Researcher: The surface to cover spans helices, strands and loops of a DUF4440 domain-containing protein from Actinomycetes. The binder is a nanobody.

Target: MFEEIQEKYREAFNSGDVDALLDNYAQHGLTVVEPGVALSRSDDLREAMVTYFAEAKPRTDYEFVHTYVAGDVALVVTEWSLEEQGPDGGRETQRGRATDVLVREQDGKWRFAVDNRFGSR

Starting binder: EVQLVESGGGLVQAGGSLRLSCAASGFTISKYLMGWYRQAPGKQRVVVASITPSGSTQYPDSVKGRFTISRDNAKNTVYLQMNSLKPEDTAVYYCAKLYFIPSIVTHWGQGTQVTVSS

Predicted complex (target, then binder):
Amino acid sequence: MFEEIQEKYREAFNSGDVDALLDNYAQHGLTVVEPGVALSRSDDLREAMVTYFAEAKPRTDYEFVHTYVAGDVALVVTEWSLEEQGPDGGRETQRGRATDVLVREQDGKWRFAVDNRFGSR
Amino acid sequence: EVQLVESGGGLVQAGGSLRLSCAASGFTISKYLMGWYRQAPGKQRVVVASITPSGSTQYPDSVKGRFTISRDNAKNTVYLQMNSLKPEDTAVYYCAKLYFIPSIVTHWGQGTQVTVSS
């Protein structure tokens, strides 16, 4: 059951708590930046998140579509929304379907191994 | 005001090379994820190179080994070196400023046409 993990993620995101968000990524976790291109977790990630939250003031929400668990690996499909301040000062909303891979690490916590907000795109 | 101005596009024979430039103003390029995207007629705009604040680079398999993104922070300029060009590389090429996480394009350039003839 991944509802508690997603709720924790949403609360951290919507409060701009960058360190809590980063705790959701596995040691070698990837974020997909565009279809076919992924970046690993790094100090760049923290600084980028601080900048993003300060400038775009984003808010996110999620709905689960499917969850598949195989031992210590899970595939989680969600419908997501992201509201943020655009370059013209108004609030803009984007939507998508994510296909995320989570792993259970040695401390027993599930974390993103692949954070893929683009789904099958 | 954030502005991204691409240059260096044109017509080139297959197997040839081009170097694109993106002059940025209104922000410091080294604080953001910067990318090059391309859009062929009737297709979605897709990434062909990205560079992180620390200078790490990423490429999709279709251009890996042929394209190289780089930057000159003193000139606030991002480059795309394109080698071994193929007709399928024909597209409008866009420079982009992104938030790194989540990776969302905040600003696009106006684009520069690259045409690779057989």

Modeller: Every structure and outcome here is computed, not measured. Numbering is sequential along each chain, not by antibody convention. Each candidate edits the baseline, the best binder so far.

Researcher: The starting binder has no reliable placement, so its contacts are unknown. Would glutamate in place of Thr52 in CDR2 and glutamine in place of His107 in CDR3 hurt its predicted grip?

Modeller: Yes, predicted binding weakens, so the baseline stays. Placement remains uncertain, leaving no contacts to explain why.

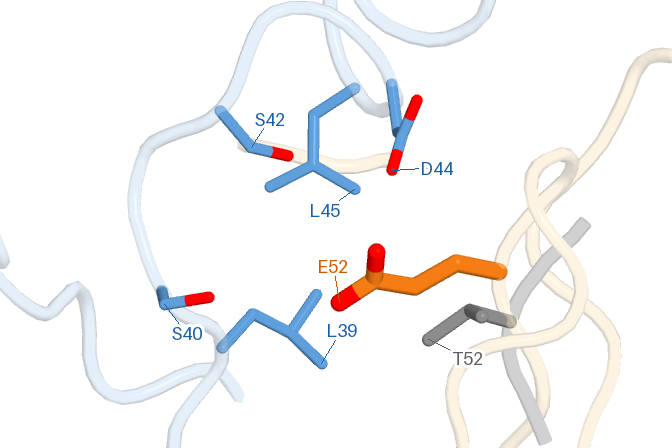
Glutamate (orange) in place of Thr52 (gray), with target residues including Leu39, Asp44 and Leu45 (blue). In every panel, a dashed line is a polar contact in that particular model; only those that persist from model to model count as bonds in the text.

Researcher: Weaker or stronger in the model: lysine in place of Thr52, with glutamine in place of Ile104 in CDR3?

Modeller: Weaker, as modelled, and still unplaced. Neither charge at binder position 52 has helped, though each comes with another edit.

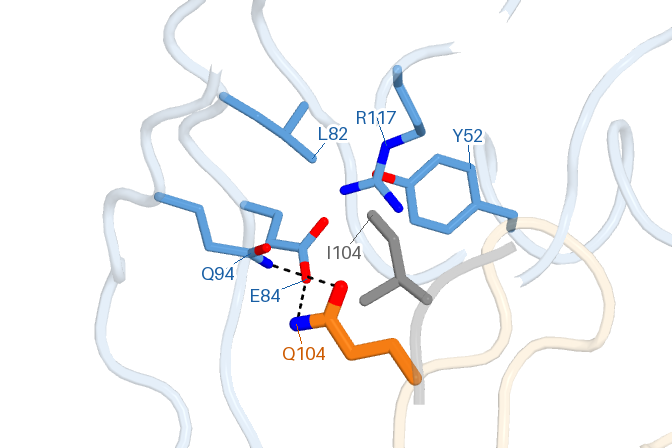
Glutamine in place of Ile104, with target Leu82, Glu84 and Gln94.

Researcher: Does phenylalanine in place of Ile101, with isoleucine in place of Pro102, both in CDR3, strengthen the predicted hold?

Modeller: No, predicted binding stays roughly level, and the baseline stands. These larger hydrophobic side chains bring no dependable placement.

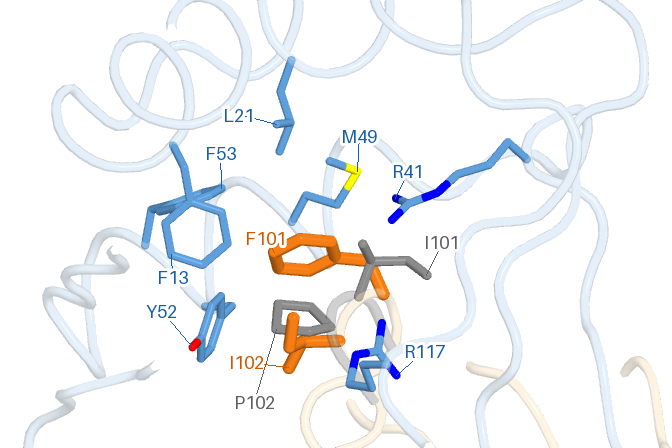
Phenylalanine in place of Ile101 and isoleucine in place of Pro102, with target Phe13, Tyr52 and Arg117.

Researcher: Would tryptophan in place of Tyr32 in CDR1 and glycine in place of Tyr99 in CDR3 hurt the modelled grip?

Modeller: Yes, binding is predicted to weaken. With the binder's position unresolved, the cause is unclear.

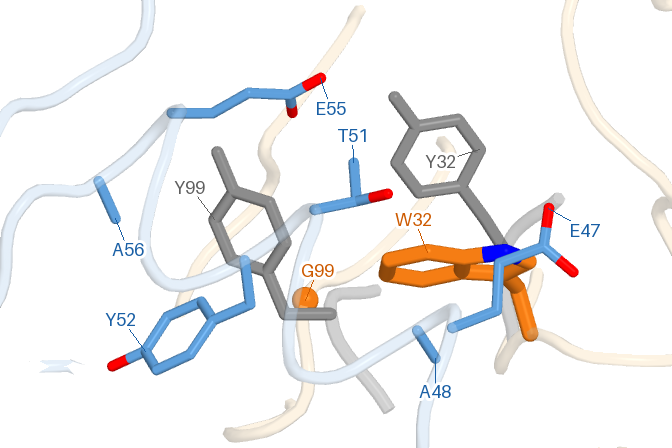
Tryptophan in place of Tyr32 and glycine in place of Tyr99, with target Thr51, Tyr52 and Glu55.

Researcher: Is the prediction weaker or stronger with alanine in place of Ile104 and proline in place of Thr106, both in CDR3?

Modeller: Far stronger predicted binding, and both edits enter the baseline. The binder now has a definite placement. Its Ala104 backbone hydrogen-bonds to target Glu84, while Pro106 makes no lasting contact. A smaller side chain may let the loop approach the target strand, and proline may stiffen it, but neither edit is tested alone.

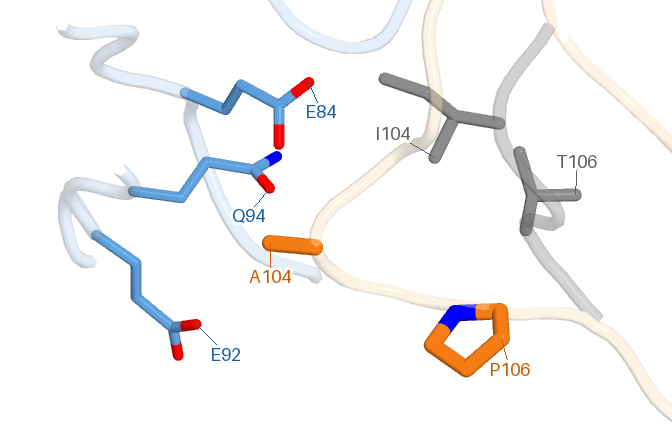
Alanine in place of Ile104 and proline in place of Thr106, with target Glu84, Glu92 and Gln94, the old binder overlaid on the new pose.

Researcher: Binder Ser54 in CDR2 hydrogen-bonds to target Asp44 through side chain and backbone; Ser103 in CDR3 grazes target Glu84 and Gln94. Does isoleucine in place of Ser54, with asparagine in place of Ser103, strengthen predicted binding?

Modeller: No, it is predicted to weaken. Ile54 merely rests against target Asp44, Asn103 stays peripheral, and binder Pro53 leaves target Glu47. Losing the hydroxyl that suits a carboxylate probably contributes.

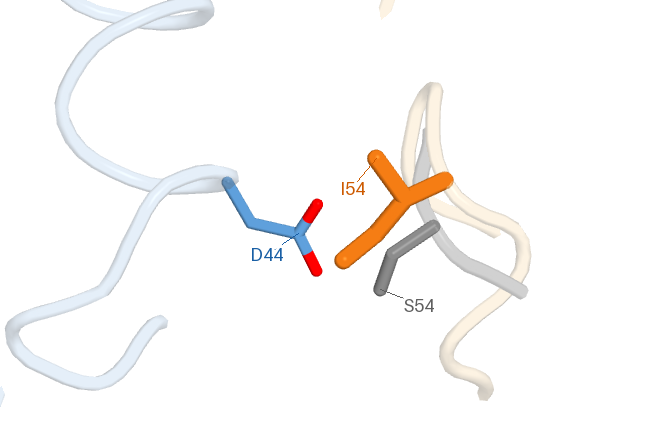
Isoleucine in place of Ser54, with target Asp44.

Researcher: Binder Ser56 in CDR2 brushes target Asp44. Phe100 in CDR3 nestles among target Leu21, Thr31, Leu45, Ala48, Met49 and Tyr52. Would arginine in place of Ser56 and valine in place of Phe100 hurt the predicted grip?

Modeller: Yes, modelled binding weakens. Arg56 finds no regular partner, and Val100 reaches only target Ala48 and Met49. Valine probably underfills this largely hydrophobic pocket.

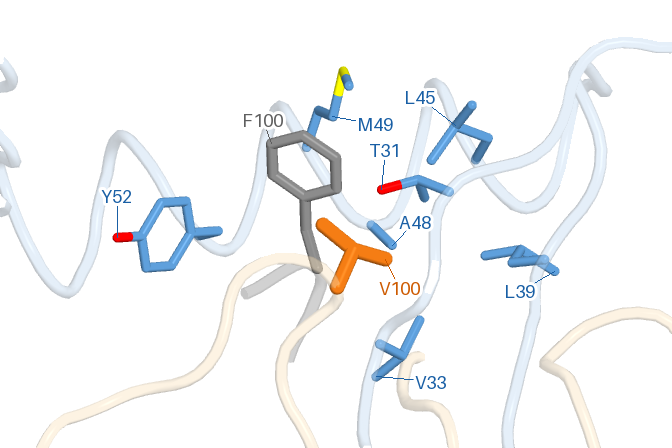
Valine in place of Phe100, with target Leu45, Ala48, Met49 and Tyr52.

Researcher: Next to Phe100, binder Ile101 lies against target Phe13, Tyr52 and Arg117. Weaker or stronger in the model: alanine in place of Phe100 and glycine in place of Ile101?

Modeller: Weaker, as predicted. Ala100 meets target Ala48 and Tyr52 and gains a backbone hydrogen bond to target Arg117, but Gly101 only skims the surface. New contacts from binder Pro102 apparently cannot replace the lost hydrophobic bulk.

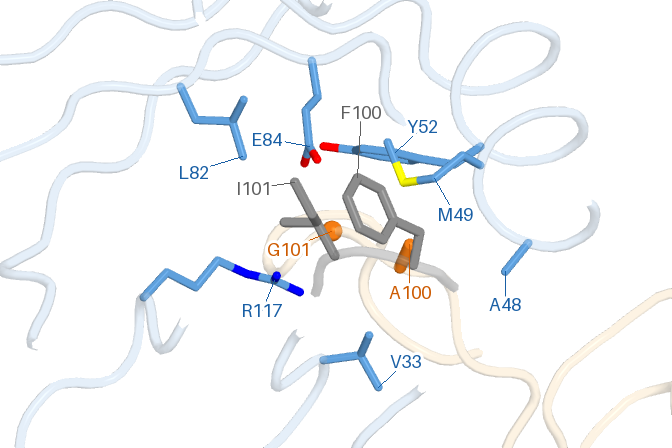
Alanine in place of Phe100 and glycine in place of Ile101, with target Ala48, Tyr52 and Arg117.

Researcher: Binder Leu33 in CDR1 touches target Val33, and Gln58 in CDR2 hydrogen-bonds to the target's Ala38 backbone. Does glutamine in place of Leu33, with arginine in place of Gln58, strengthen the computed hold?

Modeller: No, predicted binding gets far weaker, and placement becomes unreliable. Glutamine may suit the nonpolar contact poorly, or arginine may be too long to keep the hydrogen bond.

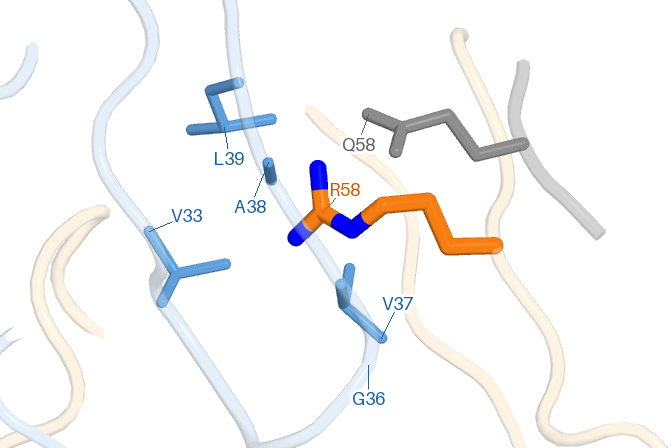
Arginine in place of Gln58, with target Val37, Ala38 and Leu39.

Researcher: Binder Ser50 in CDR2 sits against target Val37; Leu98 in CDR3 grazes target Glu34. Would glutamate in place of Ser50 and threonine in place of Leu98 hurt the modelled grip?

Modeller: Yes, predicted binding weakens greatly, with no trustworthy placement. Burying a charge against valine could be costly, though the threonine may also matter.

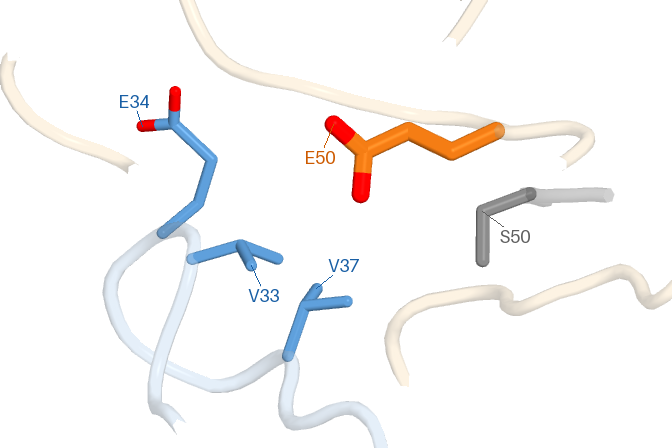
Glutamate in place of Ser50, with target Val33, Glu34 and Val37.

Researcher: Binder Leu33 contacts target Val33, and Val105 in CDR3 contacts target Pro87. Is the prediction weaker or stronger with isoleucine in place of Leu33 and threonine in place of Val105?

Modeller: Stronger predicted binding, and both edits join the baseline. Ile33 meets target Leu39, while Thr105 lies against target Glu92 and hydrogen-bonds to it. The binder's Phe100 backbone gains a hydrogen bond to target Arg117, its Ile101 reaches target Leu82, and its Ala104 meets target Gln94. A hydroxyl suits the acidic partner, and isoleucine keeps its site nonpolar; either could drive the gain.

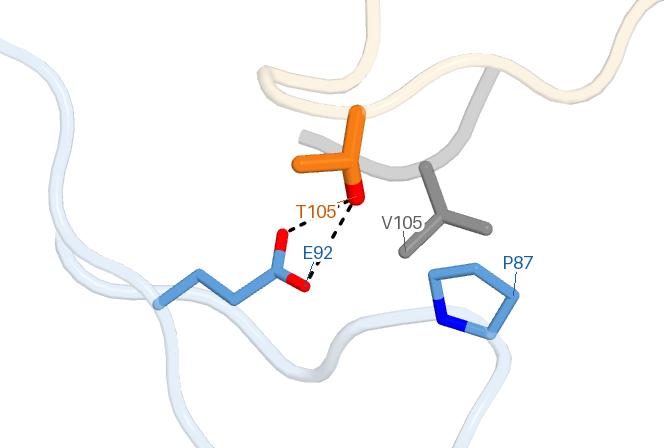
Threonine in place of Val105, with target Pro87 and Glu92, the old binder overlaid on the new pose.

Researcher: With binder Phe100 in its pocket and Thr105 bonded to target Glu92, does valine in place of Phe100, plus arginine in place of Thr105, strengthen predicted binding?

Modeller: No, it comes out far weaker in the model. Arg105 forms a salt bridge with target Glu92, but Val100 loses target Leu21, Thr31, Leu45 and the bond to Arg117. The charge pair seemingly cannot offset an underfilled pocket.

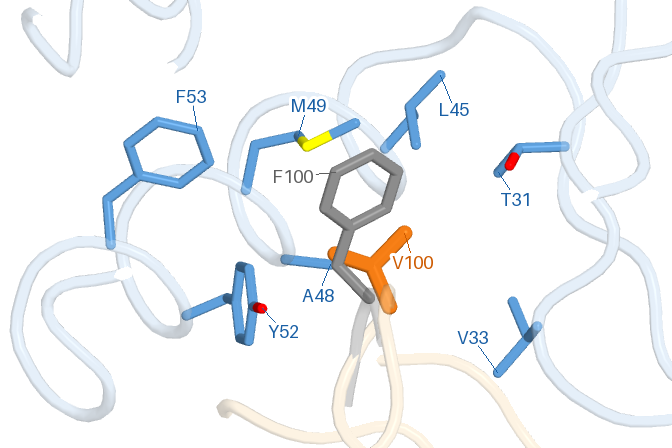
Valine in place of Phe100, with target Thr31, Leu45, Ala48 and Tyr52.

Researcher: Binder Ser50 now just brushes target Val37, while Tyr99 leans on target Tyr52 and Glu55, hydrogen-bonding to the latter. Would glutamate in place of Ser50 and valine in place of Tyr99 hurt the predicted grip?

Modeller: Yes, computed binding falls sharply, and placement turns uncertain. Both candidates with Glu50 share this result, making it suspect, but valine also lacks tyrosine's ring and hydroxyl.

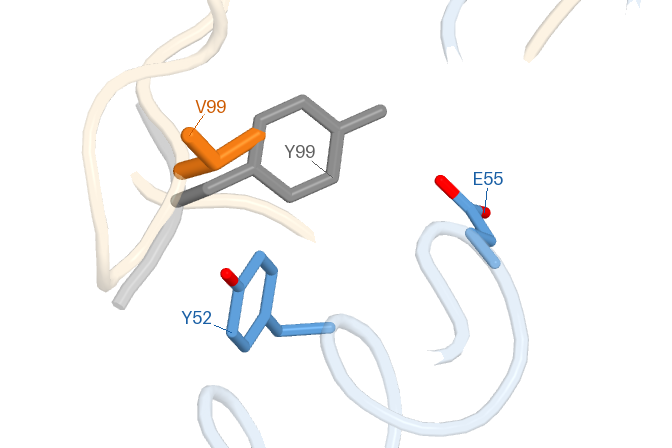
Valine in place of Tyr99, with target Tyr52 and Glu55.

Researcher: Weaker or stronger in the model: alanine in place of the pocket-filling Phe100, with leucine in place of Thr105, the partner of target Glu92?

Modeller: Predicted binding is weaker. Ala100 keeps only target Ala48 and Met49, and Leu105 shifts to target Ala56. The emptier pocket and lost hydrogen bonds are likely causes, though the contacts do not explain why this drop is milder than with Val100 and Arg105.

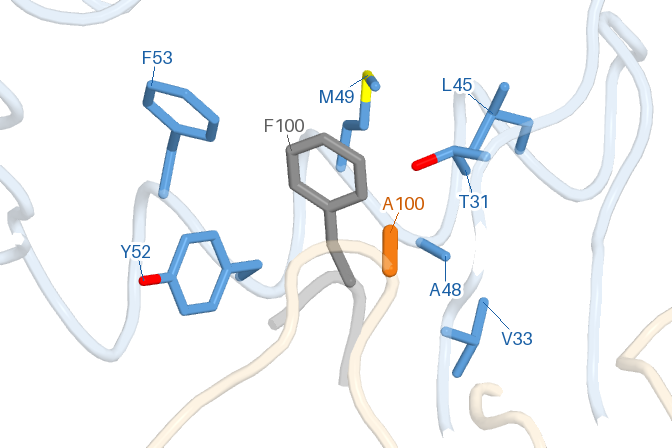
Alanine in place of Phe100, with target Leu45, Ala48, Met49 and Tyr52.

Researcher: Binder Thr52 touches and hydrogen-bonds to target Asp44. Does serine in place of Thr52, with isoleucine in place of Phe100 in the pocket, strengthen the modelled hold?

Modeller: No, predicted binding gets much weaker. Ser52 preserves those contacts. Ile100 gains target Leu39 but loses Leu21, Met49 and the bond to Arg117, suggesting that the pocket rewards a ring's shape and reach as well as hydrophobicity.

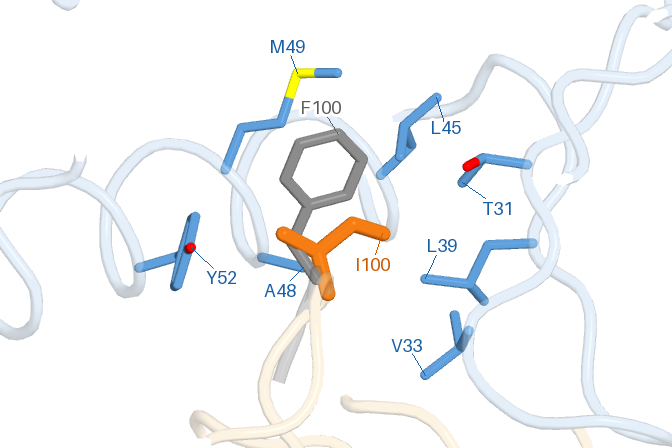
Isoleucine in place of Phe100, with target Leu39, Leu45, Met49 and Tyr52.

Researcher: Binder Ala104 touches target Gln94, and its backbone bonds to target Glu84. Would valine in place of Ala104, with arginine in place of Phe100 in the pocket, hurt the predicted grip?

Modeller: Yes, binding is expected to weaken severely. Arg100 touches only target Val33. Val104 meets target Glu84 without the hydrogen bond, and binder Pro102 loses its backbone bond to target Gln94. Charge probably suits the pocket badly, and valine may displace the loop.

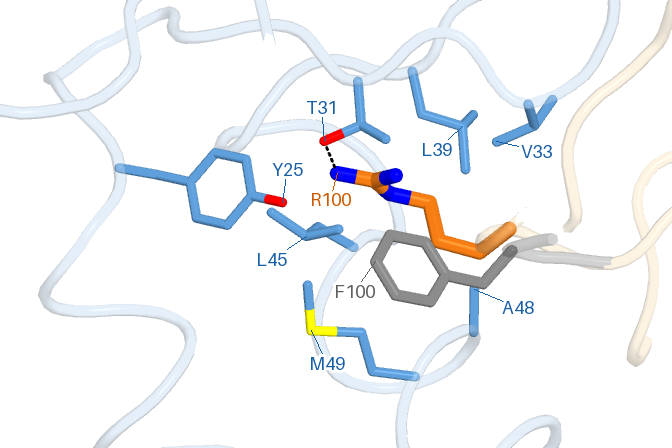
Arginine in place of Phe100, with target Val33, Leu45 and Met49.

Researcher: Binder Tyr99 engages target Tyr52 and Glu55, while Ser103 skims target Glu84, Glu92 and Gln94. Is the prediction weaker or stronger with histidine in place of Tyr99 and threonine in place of Ser103?

Modeller: Weaker predicted binding, so the baseline stays. His99 keeps target Tyr52 but loses Glu55, and Thr103 remains marginal. Histidine may be too short to replace tyrosine's hydrogen bond.

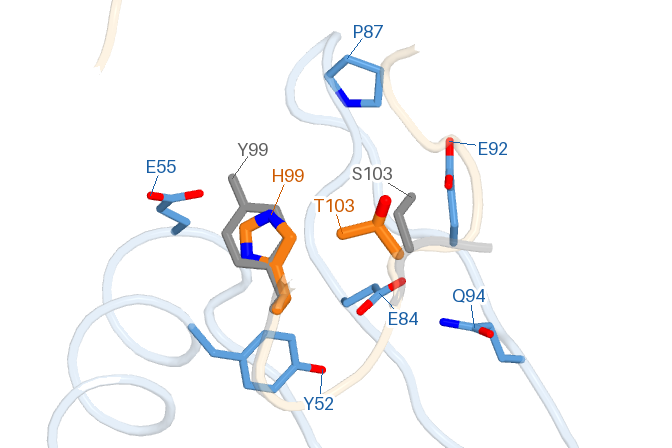
Histidine in place of Tyr99 and threonine in place of Ser103, with target Tyr52, Glu55, Glu84 and Gln94.

Researcher: Which design comes out best overall?

Modeller: The one carrying Ile33, Ala104, Thr105 and Pro106, with a confident modelled interface and far stronger predicted binding than the start.

Final binder: EVQLVESGGGLVQAGGSLRLSCAASGFTISKYIMGWYRQAPGKQRVVVASITPSGSTQYPDSVKGRFTISRDNAKNTVYLQMNSLKPEDTAVYYCAKLYFIPSATPHWGQGTQVTVSS

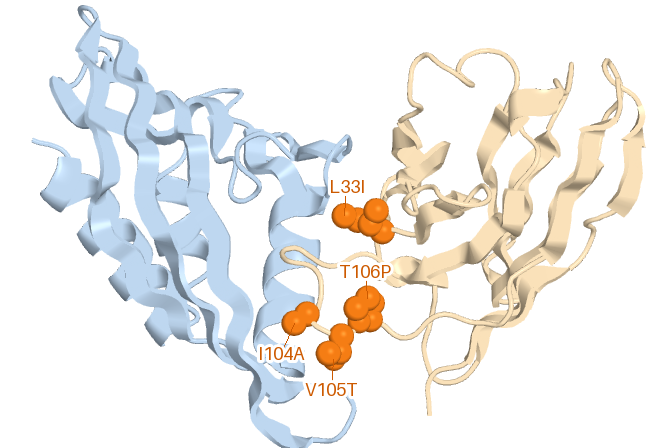
The whole final complex, target pale blue and binder pale orange, with side chains that differ from the start as orange spheres.

Researcher: What does this target want from a binder?

Modeller: The predictions favor a hydrophobic CDR3 core: Phe100 in the pocket around target Leu21, Leu45 and Met49, Ile101 against target Phe13 and Leu82, and Pro102 against target Val33 and Phe118. Further along the binder's loop, they favor small Ala104 together with Pro106.

Around that core, they favor hydroxyls facing acids: binder Thr52 and Ser54 at target Asp44, binder Tyr32 and Tyr99 at target Glu55, and binder Thr105 at target Glu92. Binder Lys97 adds a salt bridge to target Glu55, while nonpolar Ile33 and the Gln58 amide engage the target strand at Leu39 and Ala38.

Because every edit comes paired, single-position preferences remain inferences. The predictions argue against small, branched or charged replacements for binder Phe100, glutamate at binder position 50, glutamine at 33 combined with arginine at 58, and removing the binder's hydroxyls at 54, 99 or 105.